Scientist: This site on a tetratricopeptide repeat protein from Gammaproteobacteria mixes greasy helical surface with charged side chains and polar loops. How can a nanobody cover the first while satisfying the rest?

The target is: AYKQGNISQALALYAPLAQQSGAQGASAKLFRADVLRHNKDLPQAEQTLRSLLNDDPQNAAARENLYYVLREQNKSAEAQAMLQT

The starting nanobody is: QVQLQESGGGLVQAGGSLRLSCAASGNIISDNHAGWYRQAPGKEREFVAGISRNGETLYADSVKGRFTISRDNAKNTVYLQMNSLKPEDTAVYYCAVVFLRGSGGPRVSVYWGQGTQVTVSS

Backbone model:
Amino acid sequence: AYKQGNISQALALYAPLAQQSGAQGASAKLFRADVLRHNKDLPQAEQTLRSLLNDDPQNAAARENLYYVLREQNKSAEAQAMLQT
Amino acid sequence: QVQLQESGGGLVQAGGSLRLSCAASGNIISDNHAGWYRQAPGKEREFVAGISRNGETLYADSVKGRFTISRDNAKNTVYLQMNSLKPEDTAVYYCAVVFLRGSGGPRVSVYWGQGTQVTVSS
């Protein structure tokens, strides 16, 4: 086994699937957002989750993850809005 | 140090089945995203299947319904059950782990196994 890569390589692993609509596209975006959040790329994690919610507004996992990403950015008002929608 | 060991490849007739295993050191499988990728001669490496640290699964369209990714957290192992194999599934299959470290050095890294050959004869 060997270590290879950085955030760009990790994101490339899911990129083709994240462009798809439907359940697999949504899951790929959740993977991407989780990678971005753990790398502290919080604005991009937020953008990814908002893109998912544009396609699937009722996605509970995306809403929950977005709440935490907004909290980590100290965007308390926006995070609170996630709980009310 | 992360160590990944793949096993389970081999030669099989079309329509047959194989189960690939990827054993990792420590508890890295349960804490991280993992997946399987494959590379046929002269082709680029392509995604086959993935499993998130939360258990969500993803599949490439070409394998959906035939392959199943799973994991055993107690054994720190990821599996790829491959059913209804076709000659176009012939490739070297690689296990990958997207390691989600906390603070300190590199926060996210990708680790690869050495690969295991799958050959599907017609």

Colleague: The structures and binding effects may look credible, but all are computed, not measured. Numbering runs sequentially along each chain, without an antibody scheme. Substitutions are always in the nanobody, and the residues they touch are the target's.

Scientist: The first round is L58D+L100R. L58 in CDR2 lies against target L17, Q24, S27, A28 and F31, while L100 in CDR3 meets V35 and H38. What happens?

Colleague: The pair is predicted to be severely damaging. No reliable binding pose emerges. Burying charge where leucines sat is probably costly, though either substitution could be responsible.

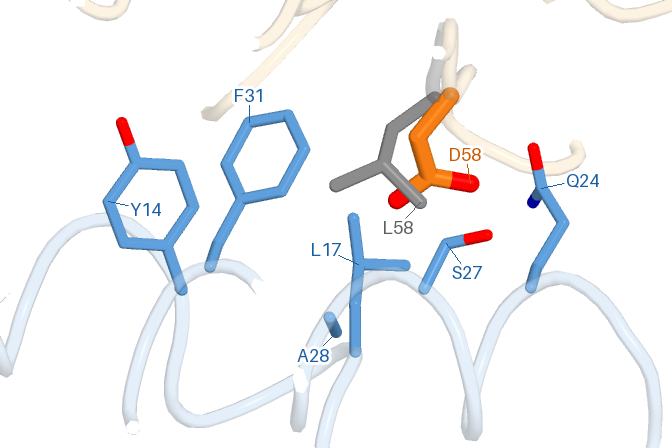
L58D overlaid on the earlier pose near target L17, A28 and F31, with the old side chain gray, the new orange and target residues blue. Throughout, dashed lines are the polar contacts of just the one model drawn; the text goes by what most predictions agree on, which may be fewer bonds.

Scientist: What about H33P+V110H? H33 in CDR1 hydrogen-bonds to target D34. V110 in CDR3 touches Q9, A10 and L13 and pairs backbones with Q4.

Colleague: It ranks far lower, with no dependable pose. Proline cannot donate that hydrogen bond, and histidine may be too polar for valine's spot.

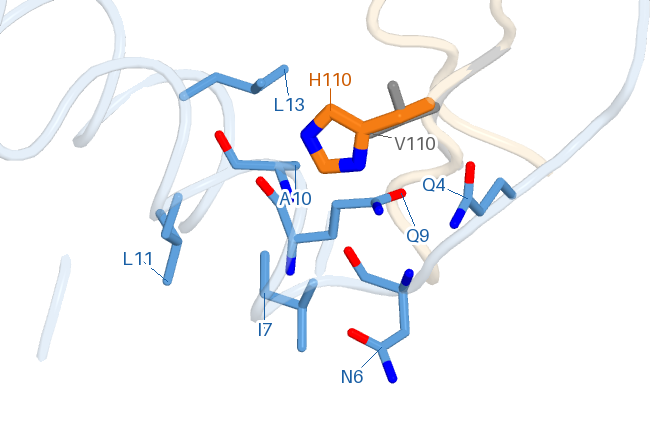
V110H overlaid on the earlier pose near target Q9, A10 and L13.

Scientist: And L58M alone, at the leucine spanning target L17, Q24, S27, A28 and F31?

Colleague: Predicted affinity increases, making this the current lead. M58 contacts Y14, L17, S27 and A28, while nanobody Y37 and E56 gain hydrogen bonds to the target's L13 backbone and S27, respectively. Flexible, unbranched methionine seems to let the surfaces settle together.

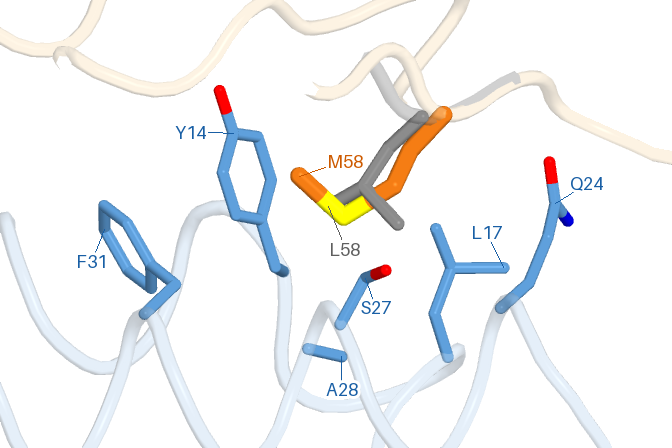
L58M near target Y14, L17, S27 and A28.

Scientist: Next is H33Y+E56G. H33 touches target F31 and bonds to D34, and E56 in CDR2 has that bond to S27.

Colleague: The pair is predicted to be tolerated, with no real gain, so the current lead stays. Tyrosine keeps both of histidine's partners, while glycine loses S27. That bond may be dispensable, or tyrosine may compensate.

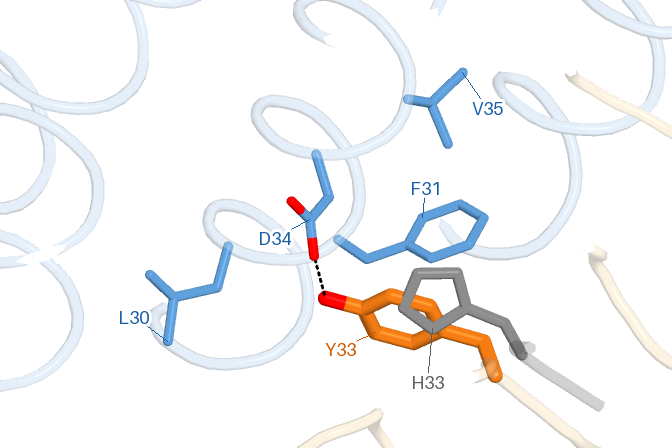
H33Y near target F31 and D34.

Scientist: How does R53D+L100T fare? R53 in CDR2 forms a salt bridge with target D34, though it sits near positive R37. L100 rests against H38.

Colleague: The predicted effect is negative. Threonine still reaches H38, but D53 replaces the salt bridge with like charges side by side, the likelier cause.

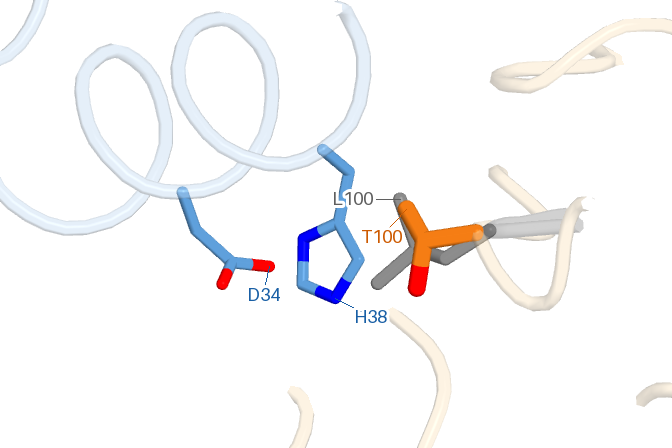
L100T near target D34 and H38.

Scientist: Take R53W+R107N. R53 has its bridge to target D34, and R107 in CDR3 touches N39 and K40, hydrogen-bonding to the N39 backbone.

Colleague: This ranks lower. Tryptophan only grazes D34, N107 shifts to H38, and nanobody V108 loses H38 and N39. Either the missing bridge or the rearranged loop could explain it.

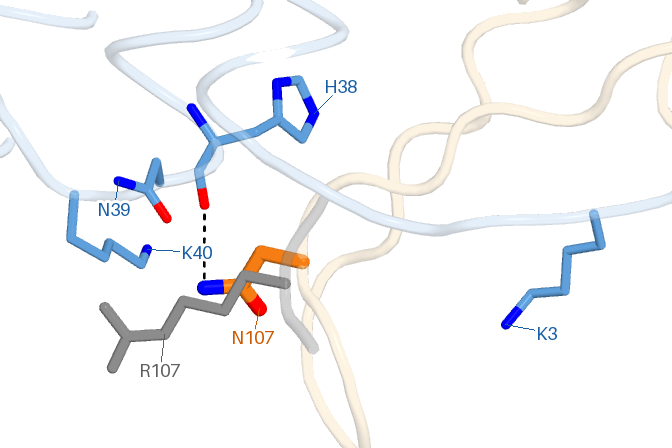
R107N near target H38, N39 and K40.

Scientist: Then H33K+P106H? H33 meets target F31 and D34, whereas P106 in CDR3 has no lasting contact.

Colleague: It is predicted to be very harmful, and the pose becomes uncertain. Lysine could complement D34 but lacks a ring to lay against F31. Removing proline might also unsettle CDR3.

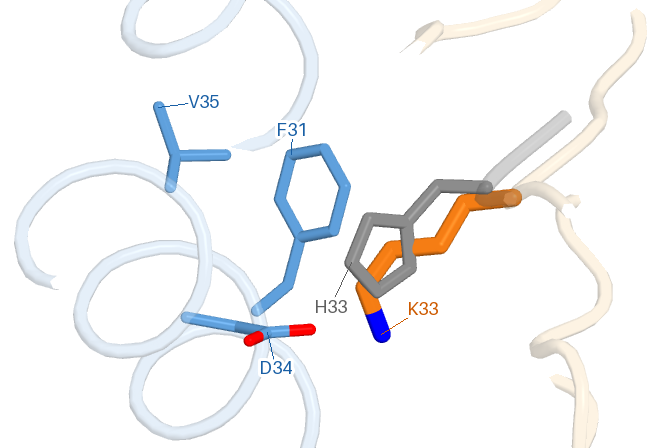
H33K near target F31, D34 and V35.

Scientist: What of H33D+L100F, changing the histidine on target F31 and D34 and the leucine on H38?

Colleague: Predicted affinity decreases sharply, without a trustworthy pose. Aspartate would presumably repel D34, and phenylalanine may crowd its neighbors.

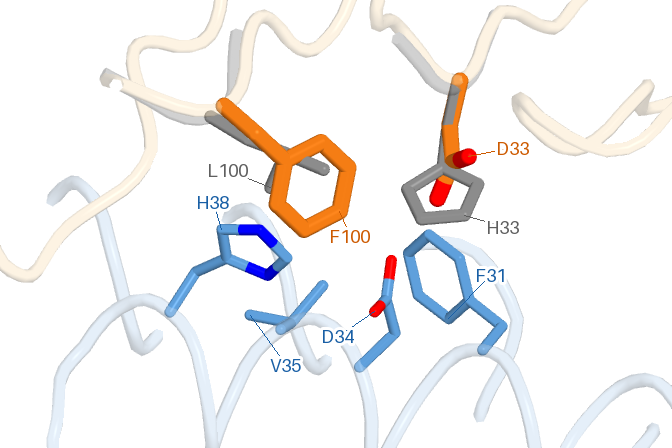
H33D+L100F overlaid on the earlier pose near target F31, D34 and H38.

Scientist: Now A34G+S109K. Nanobody A34 in CDR1 hydrogen-bonds through its backbone to target Y14, and S109 in CDR3 has no steady partner.

Colleague: These are predicted to be harmless but no better, so neither is kept. Glycine retains the bond, which needs no side chain, and lysine merely brushes N6.

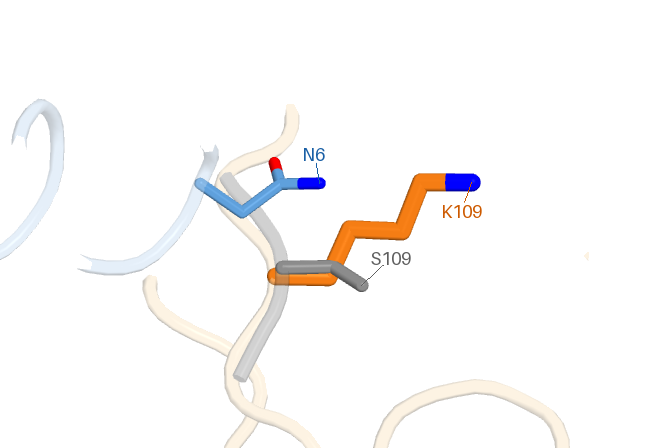
S109K near target N6.

Scientist: And S52L+S109T? Neither serine, in CDR2 or CDR3, consistently touches the current lead's target.

Colleague: The pair is predicted to be advantageous, and both carry forward. L52 reaches S27 and F31, and T109 meets Q4. Each probably fills unused space, though the credit cannot be divided.

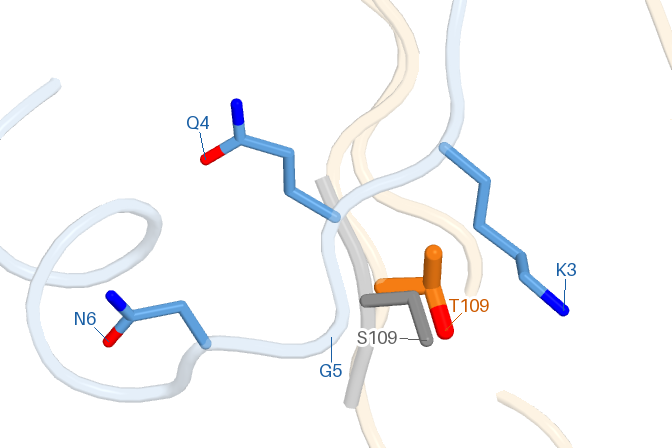
S109T near target K3, Q4, G5 and N6.

Scientist: Consider A34S+V110L. A34 has its backbone bond to target Y14, and V110 sits on Q9, A10 and L13.

Colleague: This ranks higher and becomes the current lead. S34 preserves the bond. L110 keeps valine's partners and pairs backbones with G5, while nanobody W112 pairs with target K3. Leucine's extra reach may align CDR3 with that target loop, although serine could contribute.

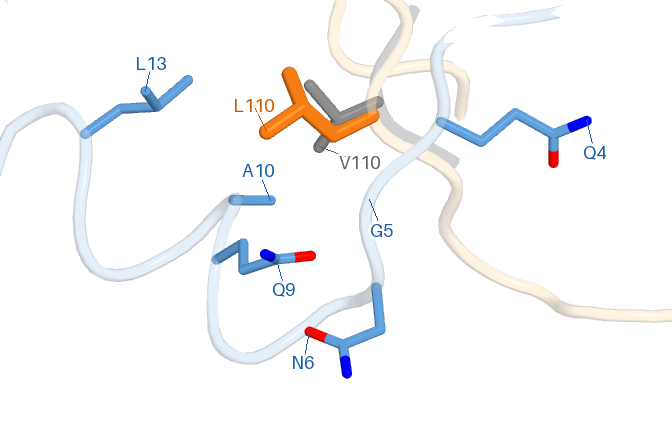
V110L near target G5, Q9, A10 and L13.

Scientist: What follows from R53Y+V98F? R53 bridges to target D34, and V98 in CDR3 touches A10 and F31.

Colleague: The pair is predicted to be harmful. F98 additionally reaches I7 and V35, and Y53 touches D34 and hydrogen-bonds to N65. However, the salt bridge disappears, as does the bond from nanobody S34 to target Y14. The added contacts apparently cannot repay those losses.

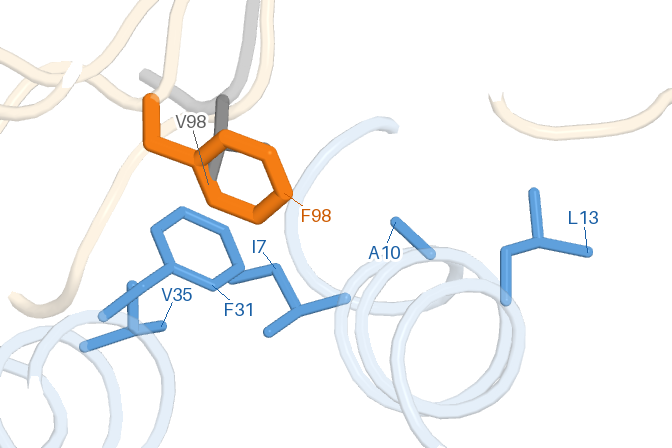
V98F near target I7, A10, F31 and V35.

Scientist: Next comes M58I+T109Q. M58 covers target Y14, L17, S27 and A28, and T109 touches Q4.

Colleague: Predicted affinity decreases. I58 picks up Q24 but loses L17 and A28, Q109 only skims Q4 and G5, and nanobody S34 loses its bond to Y14. Branching at 58 may spoil the fit.

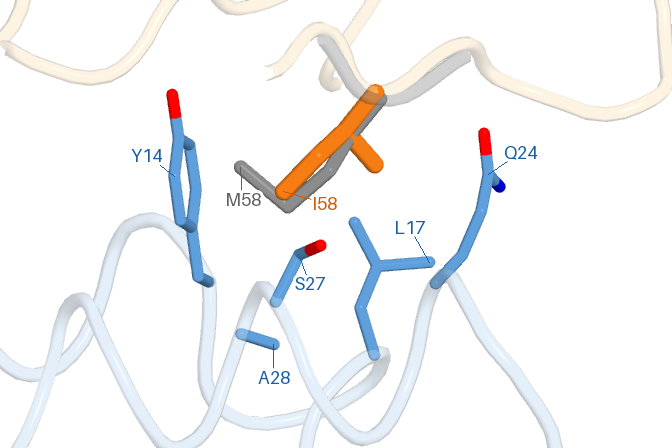
M58I near target Y14, L17, Q24, S27 and A28.

Scientist: How about L52E+Y111W? L52 lies on target S27 and F31, and Y111 in CDR3 on Q4.

Colleague: The predicted effect is strongly negative. W111 keeps Q4 and adds Y2, but E52 loses F31, and nanobody E56 no longer bonds to S27. A carboxylate is probably a poor substitute beside that aromatic ring.

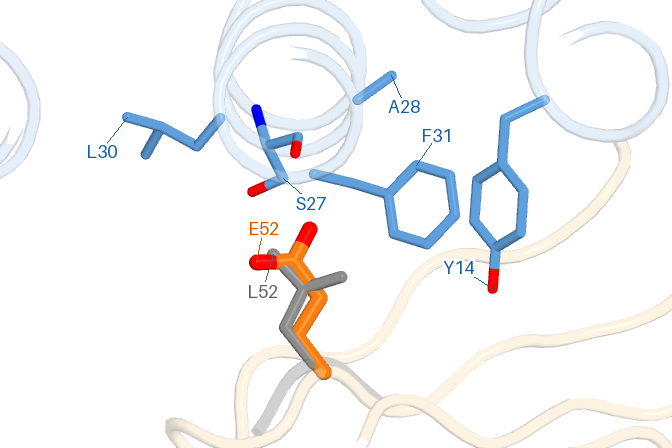
L52E near target S27 and F31.

Scientist: And L52S+M58L? L52 covers target S27 and F31, and M58 covers Y14, L17, S27 and A28.

Colleague: Restoring these starting residues ranks much lower. S52 loses steady contact, L58 touches only Q24 and S27, and nanobody S34 lets go of Y14. This suggests CDR2's hydrophobic contacts help seat the neighboring interface.

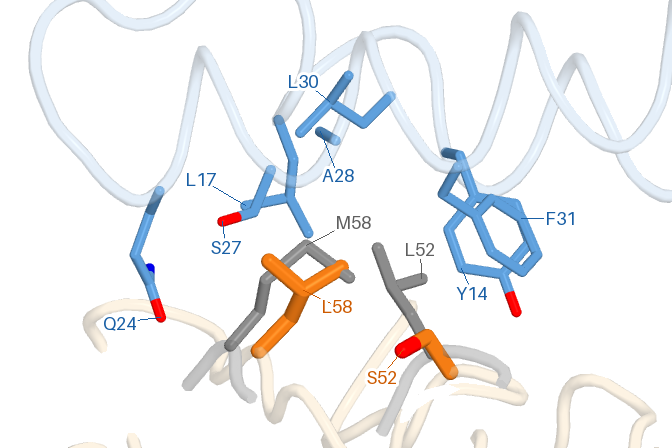
L52S+M58L near target Y14, L17, Q24, S27 and F31.

Scientist: What about L52V+L110M? L52 meets target S27 and F31. L110 touches Q9, A10 and L13 and pairs backbones with G5.

Colleague: It is predicted to be highly damaging. Shorter V52 keeps F31 but misses S27, while M110 keeps the helix contacts but loses G5. Both remain hydrophobic, so shape seems to matter, though the contacts hardly explain so large a drop.

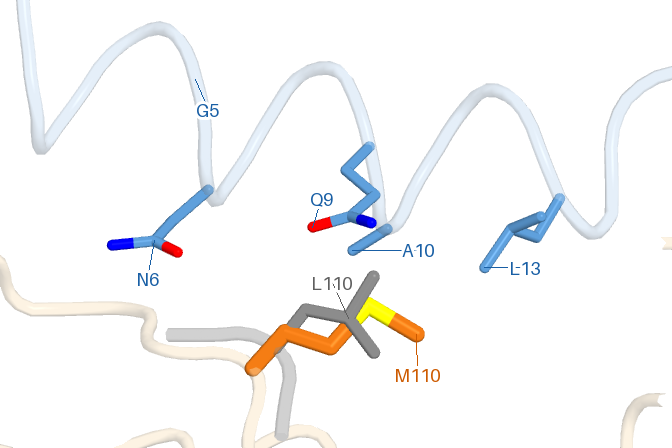
L110M near target G5, Q9, A10 and L13.

Scientist: Which design comes out best overall?

Colleague: The one carrying A34S+S52L+L58M+S109T+V110L, which ranks far higher than the start and has a confidently predicted interface.

Its sequence is: QVQLQESGGGLVQAGGSLRLSCAASGNIISDNHSGWYRQAPGKEREFVAGILRNGETMYADSVKGRFTISRDNAKNTVYLQMNSLKPEDTAVYYCAVVFLRGSGGPRVTLYWGQGTQVTVSS

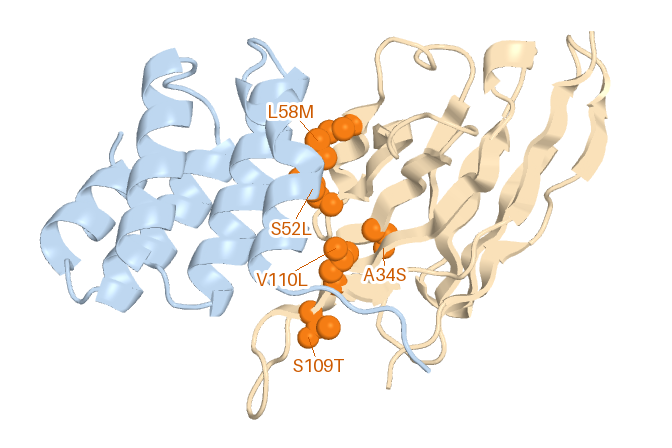
The final complex, with the target pale blue, the nanobody pale orange and side chains differing from the start as orange spheres.

Scientist: So what does this target want from a binder?

Colleague: The predictions favor well-fitted hydrophobic side chains: methionine at nanobody 58 against target Y14, L17 and A28, leucine at 52 over S27 and F31, and leucine at 110 against A10 and L13. Only the methionine's benefit is isolated by a single substitution. Nanobody Y37, F47 and V98 complete that surface, and T109 rests on target Q4.

Target D34 appears to want arginine at 53 and a hydrogen-bonding ring, histidine or tyrosine, at 33. The favored design also keeps backbone bonds from nanobody S34, L110 and W112 to target Y14, G5 and K3, respectively.

With the caution that these changes come in pairs, the predictions argue against acids facing D34, charges at 52 or 58, proline or lysine at 33, and shortening the leucine at 52. Extra bulk looks unhelpful when the salt bridge or backbone bonds are lost along the way.